Researcher: The surface this nanobody covers is mostly a helical face of a DUF7793 domain-containing protein from Catalimonadaceae, together with the nearby N-terminal stretch.

The target is: MNDLRLENDTVAFELKDGILYGRYKVEEVSLEIAKTATAFRHQLTGGQPTPAIADISAVKKIPKEAREFFSSGQAGEDLTALAVVISNPVTRTIGNFFLKFHAPKYPFQLFGNVQDATNWIKKIS

The starting nanobody is: QLQLVESGGGLVQAGGSMRLSCAASRNIEFQTVGWHRQAPGKQRELVAKILADLKDYADSVKGRFTISRDNTKNTVYLQMNSLKVEDTAVYYCAAWLGPNRPAYWGQGTQVTVSS

Predicted starting complex, target first:
């Protein structure tokens, strides 16, 4: 396992310049995949307060149990900010998830590409 | 805090098999957990570790040992096959709090492989 990068068949995570970059490589994010992503984040950050970029532009579906997990305290533990990169156009399912996403204790914003997300993270840090 | 308790060690003949268990006192689903071993007069060395579906093994045990986990039981296993006398050691369960060294250690279980 690498100290700065963890990847399996479904997700890829990298800690670079104090920002956690995550990409979901699947069209459906199951509860198991959501938990794996959380485990990779914890291992890379060691529980240190860290801003994150989550690229879900390939994702078309997040089942109910995964949506509930993402709204839990464990999924957002130790995040200082979250930028989410979505597809253009966003699917109805993904759009509806974020309309109902309860505002976390940290800054949160949607973006159409990783560069804009990165620029936003750097501006608010 | 996190407590780790090993079990399953003992005496086994060379060529035999043994399974070690590491029971955690709380949910370890999001933790890297693994096994180290220390033979007499040697430094403690990493044997295997697991994080989600990712597994790493020391070269000396690849193909013979398999690490696995059962998150419903907060337990990590080490299946040891084709055991050799040089596998004789105290085996320690360990858990990480990030990329550095393990933060938690079990008490150890002796594995003795006789020829």
């Amino acid at each position: 396992m690498n100290d700065l990068r963890l990847e399996n068949d479904t997700v890829a995570f990298e800690l670079k310049d104090g920002i956690l970059y995550g990409r979901y490589k699947v069209e459906e994010v199951s509860l198991e995949i959501a938990k794996t992503a959380t485990a990779f984040r914890h291992q890379l950050t060691g529980g240190q307060p860290t801003p994150a970029i989550a690229d879900i532009s390939a994702v078309k579906k997040i089942p109910k149990e995964a949506r509930e997990f993402f709204s839990s305290g464990q999924a957002g533990e130790d995040l200082t900010a979250l930028a989410v990169v979505i597809s253009n156009p966003v699917t109805r399912t993904i759009g509806n998830f974020f309309l109902k996403f309860h505002a976390p204790k940290y800054p949160f914003q949607l973006f159409g590409n990783v560069q804009d997300a990165t620029n936003w993270i750097k501006k608010i840090s | 805090q996190l407590q780790l308790v090993e079990s399953g060690g003992g005496l086994v003949q060379a060529g035999g098999s043994m399974r070690l268990s590491c029971a955690a006192s709380r949910n370890i689903e999001f933790q890297t957990v693994g096994w180290h071993r220390q033979a007499p007069g040697k430094q403690r060395e990493l044997v295997a570790k697991i994080l989600a579906d990712l597994k790493d093994y020391a070269d000396s045990v690849k193909g013979r040992f398999t690490i696995s986990r059962d998150n419903t039981k907060n337990t990590v296993y080490l299946q040891m096959n084709s055991l050799k006398v040089e596998d004789t050691a105290v085996y320690y369960c360990a858990a990480w709090l990030g990329p550095n060294r393990p933060a938690y250690w079990g008490q150890g279980t002796q594995v003795t492989v006789s020829s």

Modeller: The structures and effects I describe are predictions, and real binding may differ. Numbering is sequential along each chain, with no antibody scheme.

Researcher: Should N100R, in CDR3, go into the affinity-maturation round?

Modeller: It's optional; predicted binding seems unaffected. Neither asparagine nor arginine holds a steady contact with the target. The starting design remains the running best.

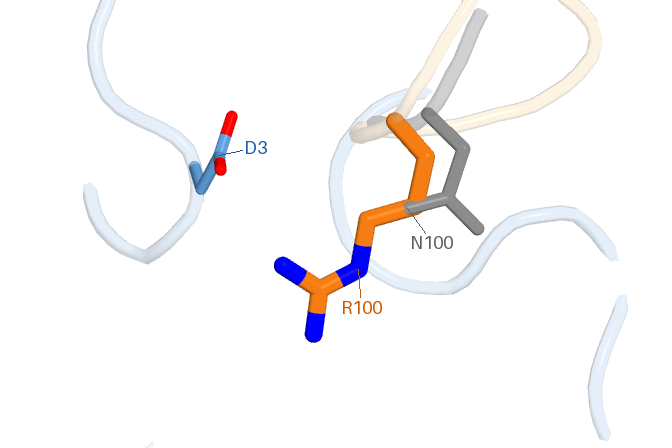
N100R beside target Asp3, with the old side chain gray, the new one orange and the target blue. Throughout, dashed lines are the polar contacts of just the one model drawn; the description keeps to bonds found in a majority of the models.

Researcher: Does A52F, in CDR2, make this a better binder?

Modeller: No, it's predicted to be a worse one. The binder's Ala52 rests against Thr36 on the target helix, whereas the variant cannot be placed reliably. A spot that suits a methyl group may lack room for a ring.

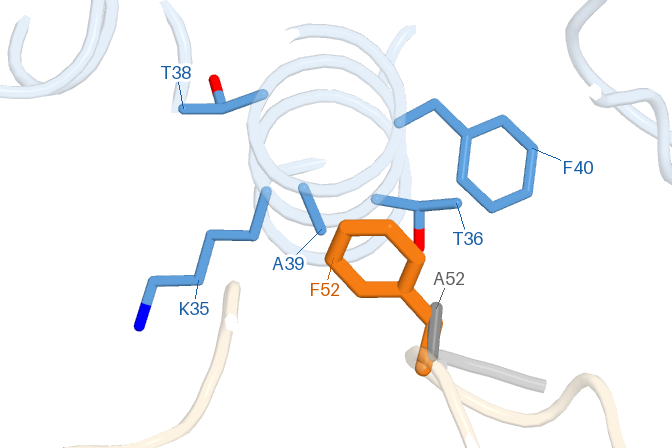
A52F overlaid on the earlier pose, with target Lys35, Thr36 and Ala39.

Researcher: Would you anticipate weaker binding from D56E in CDR2 plus P99I in CDR3?

Modeller: Yes, weaker binding is anticipated. The binder's Asp56 lies against target Met1 and hydrogen-bonds to its backbone, while its Pro99 meets target Asp3. The variant's position is uncertain. Lengthening the acid or loosening the loop could be responsible, and this trial cannot separate them.

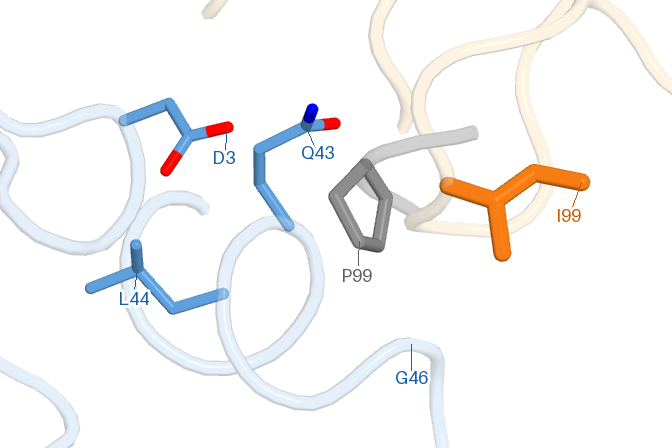
P99I with target Asp3, Gln43 and Leu44.

Researcher: Is L54N, in CDR2, expected to enhance or reduce affinity?

Modeller: It's expected to reduce it. The binder's Leu54 makes a hydrophobic contact with target Phe40, and with asparagine no convincing complex emerges. A polar amide is probably a poor partner for that ring.

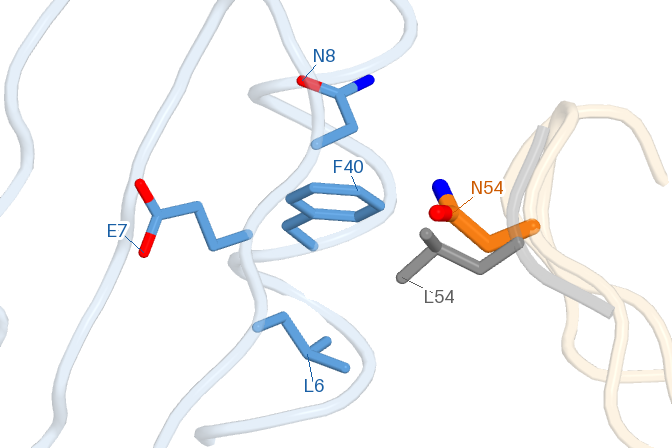
L54N overlaid on the earlier pose, with target Leu6, Asn8 and Phe40.

Researcher: Does D53N, next door, belong in the maturation round?

Modeller: No; it seems to undermine predicted binding. The binder's Asp53 touches and hydrogen-bonds to target Asn8, but the variant has no dependable placement. Since size hardly changes, the carboxylate may matter as the stronger hydrogen-bond acceptor.

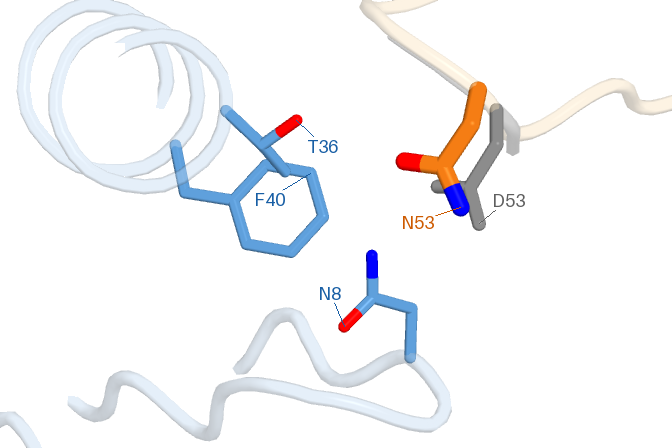
D53N overlaid on the earlier pose, with target Asn8, Thr36 and Phe40.

Researcher: Is the binder better with E29L, in CDR1?

Modeller: No, it's modelled as worse. The binder's Glu29 lies along target Lys35 and forms a salt bridge with it. Leucine cannot pair with that charge, which may be why the docking becomes uncertain.

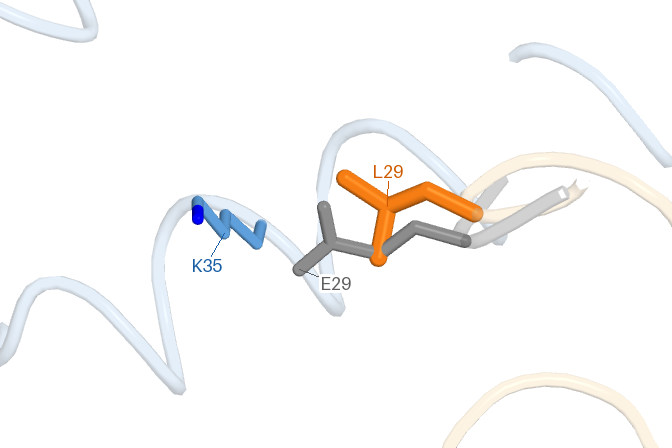
E29L with target Lys35.

Researcher: Would you anticipate that L51M, in CDR2, binds less well than the running best?

Modeller: Yes, I'd expect weaker binding. The binder's Leu51 nestles among target Met1, Ala39, Phe40 and Gln43. Methionine leaves the complex ill-defined, perhaps because a flexible, unbranched chain fills that hollow less snugly.

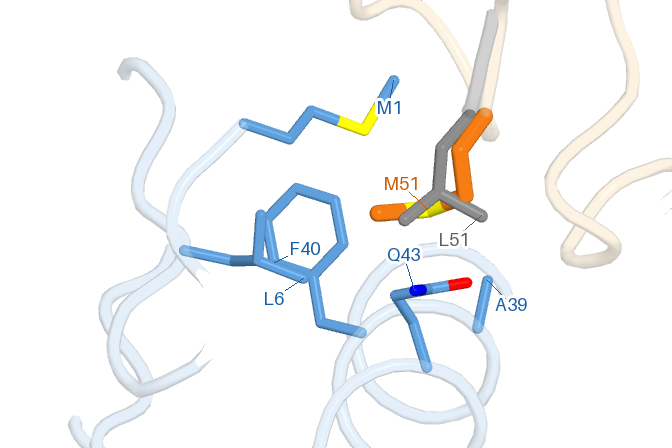
L51M overlaid on the earlier pose, with target Met1, Ala39, Phe40 and Gln43.

Researcher: Are L97P and A103S together, both in CDR3, affinity-enhancing or affinity-reducing?

Modeller: They're expected to be reducing. The binder's Leu97 only grazes target Gly46, and its Ala103 has no lasting contact, yet the variant cannot be docked with confidence. Proline might distort the loop, though either change could be responsible. The starting design is still the running best.

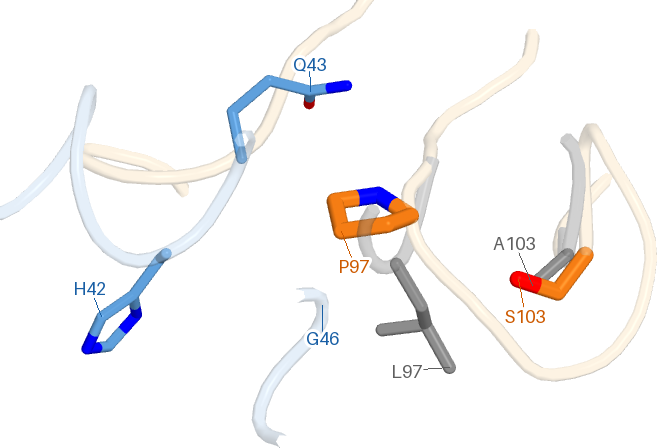
L97P and A103S overlaid on the earlier pose, with target His42, Gln43 and Gly46.

Researcher: Should F30L, in CDR1, go into the maturation round?

Modeller: Yes; it seems to boost predicted binding, and it gives the new running best. The binder's Phe30 lies against target Lys35, Thr38, Ala39, Phe69 and Gln74; leucine here keeps Lys35, Ala39 and Gln74. The contacts alone don't explain the gain, but a smaller hydrophobic group may settle more easily against the helices.

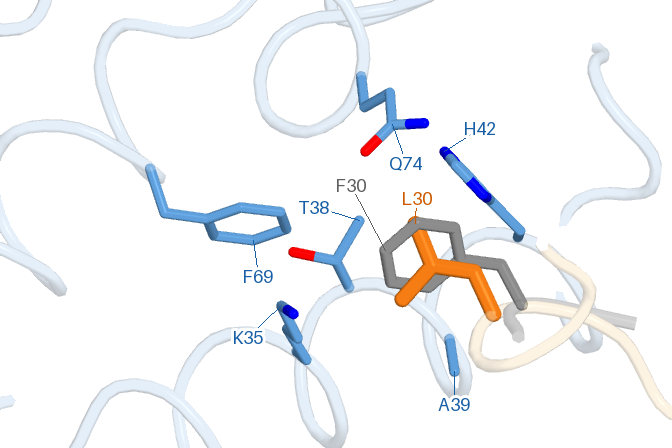
F30L with target Lys35, Thr38, Ala39, Phe69 and Gln74.

Researcher: Does adding L97Y, in CDR3, make a better binder?

Modeller: No, a far worse one is predicted. The binder's Leu97 brushes target His42, Gly46 and Gly47, while the tyrosine variant finds no trustworthy arrangement. Such light contacts don't account for so large a drop.

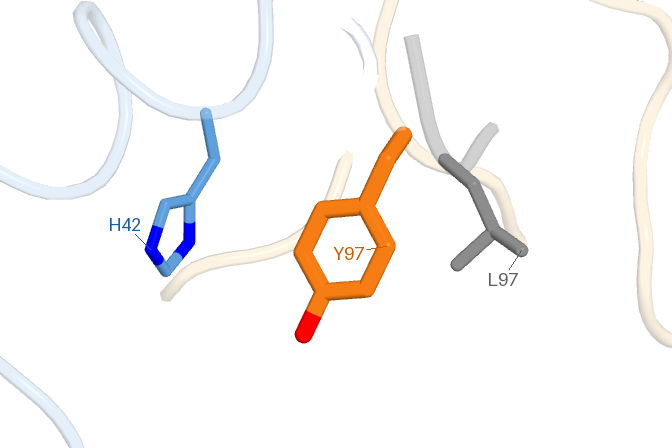
L97Y with target His42.

Researcher: Would you anticipate weaker binding from N100R, now alongside F30L?

Modeller: Yes, this time weaker binding is anticipated. Neither side chain engages the target steadily, so the contacts offer no explanation.

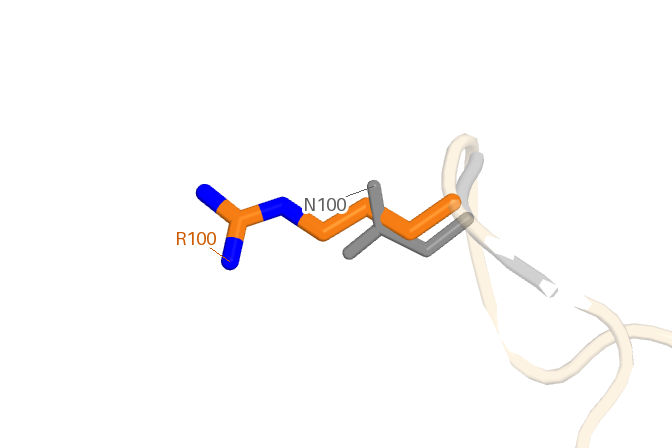
N100R, with no target residue close enough to draw.

Researcher: Is E29D expected to raise or lower affinity?

Modeller: It's expected to lower it. Aspartate keeps the salt bridge to target Lys35 but loses glutamate's packing against it. In this design, the shorter reach may be the cost.

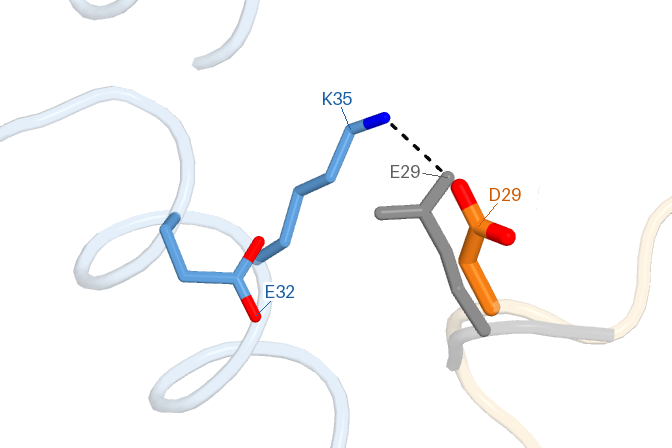
E29D with target Glu32 and Lys35.

Researcher: Should L54Y be taken into maturation?

Modeller: No; it seems to undermine predicted binding severely. In the running best, Leu54 touches target Met1 and Phe40, and with tyrosine the placement becomes unreliable. Taken with the asparagine result, this suggests a site suited to a medium-sized nonpolar group.

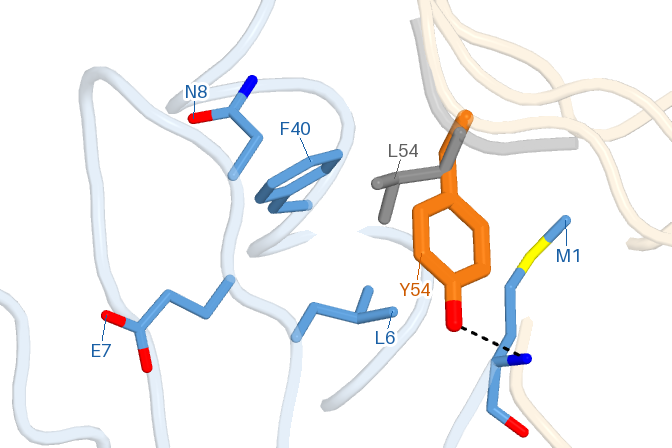
L54Y with target Met1, Leu6, Asn8 and Phe40.

Researcher: Do K55I in CDR2 and L97Y in CDR3 together make a better binder?

Modeller: Yes, they're predicted to, and both join F30L in the running best. The binder's Tyr97 now lies against target Gly46 and Gly47, which leucine only skims, and hydrogen-bonds to target Asp78. Glycines leave backbone exposed for a flat ring to cover. Meanwhile, the binder's Pro99 loses its contact with target Asp3.

Binder position 55 only grazes target Met1, as lysine or isoleucine. Since L97Y alone fares far worse, the tyrosine appears to depend on K55I, for reasons the contacts don't reveal. K55I has no trial of its own.

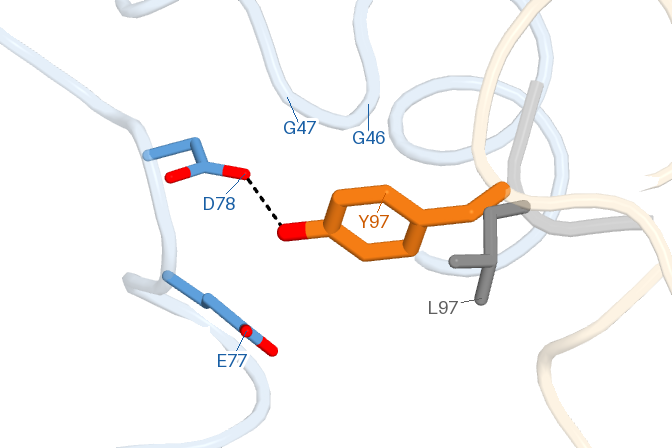
L97Y with target Gly46, Gly47, Glu77 and Asp78.

Researcher: Would you anticipate that A103D, in CDR3, binds less well than this running best?

Modeller: Yes, much weaker binding is anticipated. Neither residue has a stable target contact, so any cause is probably indirect, perhaps a charge that disturbs the base of the loop.

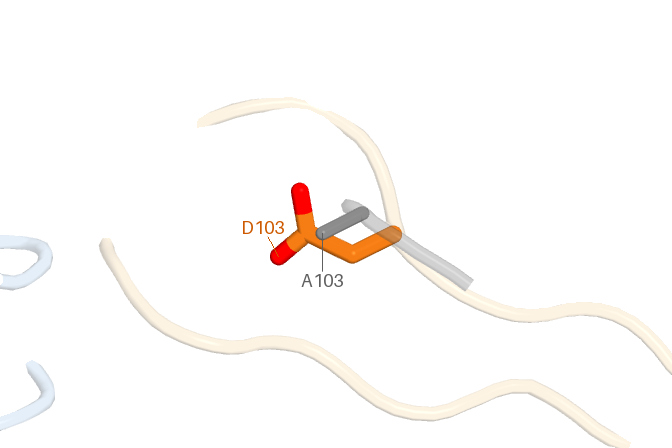
A103D, with no target residue close enough to draw.

Researcher: Is L30Y expected to enhance or reduce affinity?

Modeller: It's expected to reduce it sharply. In the running best, Leu30 meets target Lys35, Ala39, Phe69 and Gln74; with tyrosine, no clear binding mode appears. Leucine outdoes both aromatics, which suggests limited room.

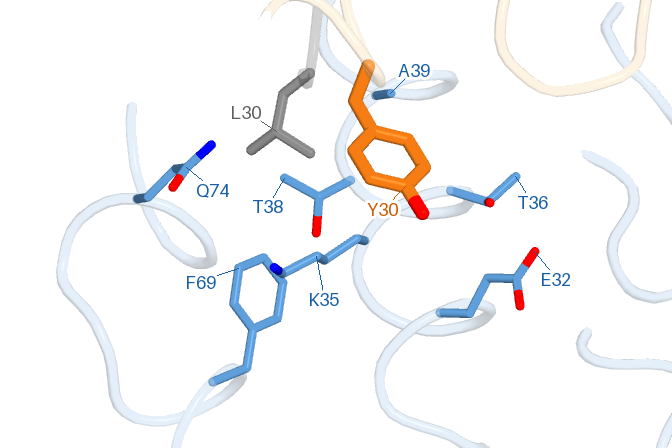
L30Y with target Lys35, Ala39, Phe69 and Gln74.

Researcher: Should L51I go into the maturation round?

Modeller: Yes; it seems to boost predicted binding, and it joins the running best. Isoleucine touches the same target residues as leucine: Met1, Ala39, Phe40 and Gln43. The gain may come from shape, with branching near the backbone giving a firmer fit than leucine or flexible methionine.

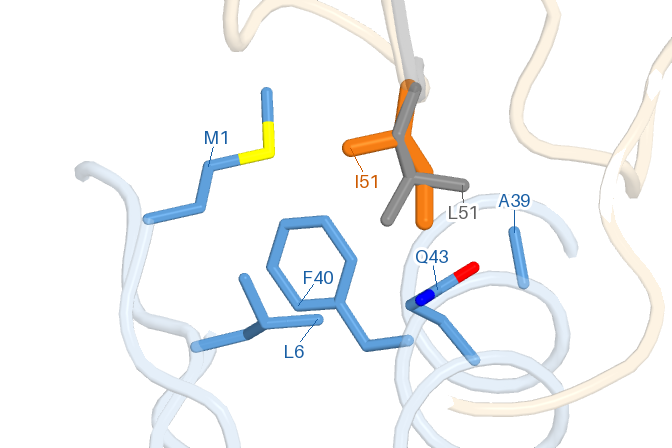
L51I with target Met1, Ala39, Phe40 and Gln43.

Researcher: Does N100R make this version a better binder?

Modeller: No, it's predicted to be about the same. The position still has no consistent partner on the target with either residue, and asparagine stays.

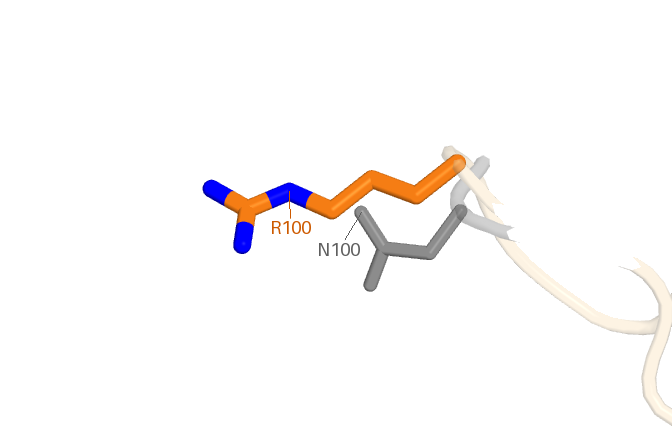
N100R, with no target residue near enough to show.

Researcher: Would you anticipate weaker binding from E29D and N100R together?

Modeller: No, comparable binding is anticipated, so the running best stands. Here the binder's Asp29 keeps both the salt bridge and the packing with target Lys35, which may be why it is tolerated. Binder position 100 still makes no steady contact, while the binder's Leu30 gains one with target His42.

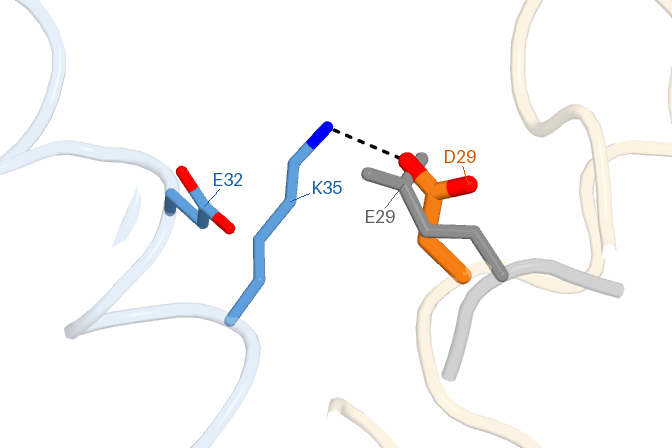
E29D with target Glu32 and Lys35.

Researcher: Which design is best overall?

Modeller: The one carrying F30L, L51I, K55I and L97Y. It is predicted to bind far better than the starting design, with moderate confidence in its interface.

Its sequence is: QLQLVESGGGLVQAGGSMRLSCAASRNIELQTVGWHRQAPGKQRELVAKIIADLIDYADSVKGRFTISRDNTKNTVYLQMNSLKVEDTAVYYCAAWYGPNRPAYWGQGTQVTVSS

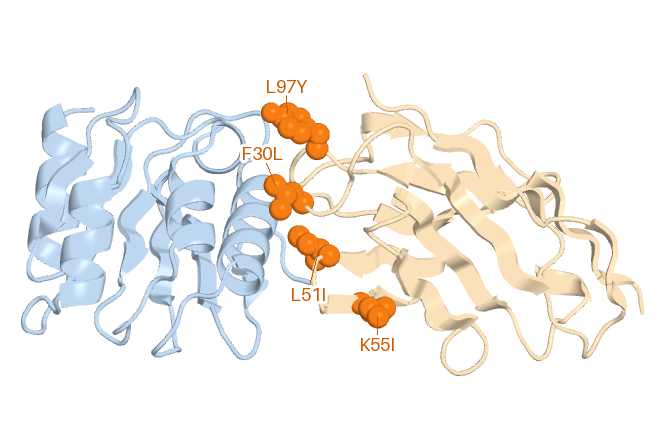
The final complex, with the target pale blue, the binder pale orange and the changed side chains as orange spheres.

Researcher: What does this target want from a binder?

Modeller: The predictions favor compact, branched hydrophobic side chains against the helical face. The binder's Leu30 sits by target Lys35, Thr38, Phe69 and Gln74, its Ile51 among Met1, Ala39, Phe40 and Gln43, and its Leu54 on Phe40. A small Ala52 suits the spot over target Thr36.

Around these, they favor polar anchors: the binder's Glu29 pairs with target Lys35, its Asp53 bonds to Asn8, and its Thr32 and Gly98 backbone bond to Gln43, although those last positions are never varied. The binder's Tyr97 extends the interface to target Gly46, Gly47 and Asp78, but is favored only in company with Ile55.

On the binder, the predictions argue against aromatic rings at 30, 52 and 54, asparagine at 54, methionine at 51, removing the charge at 29 or 53, and aspartate at 103. Arginine at 100 brings no predicted benefit.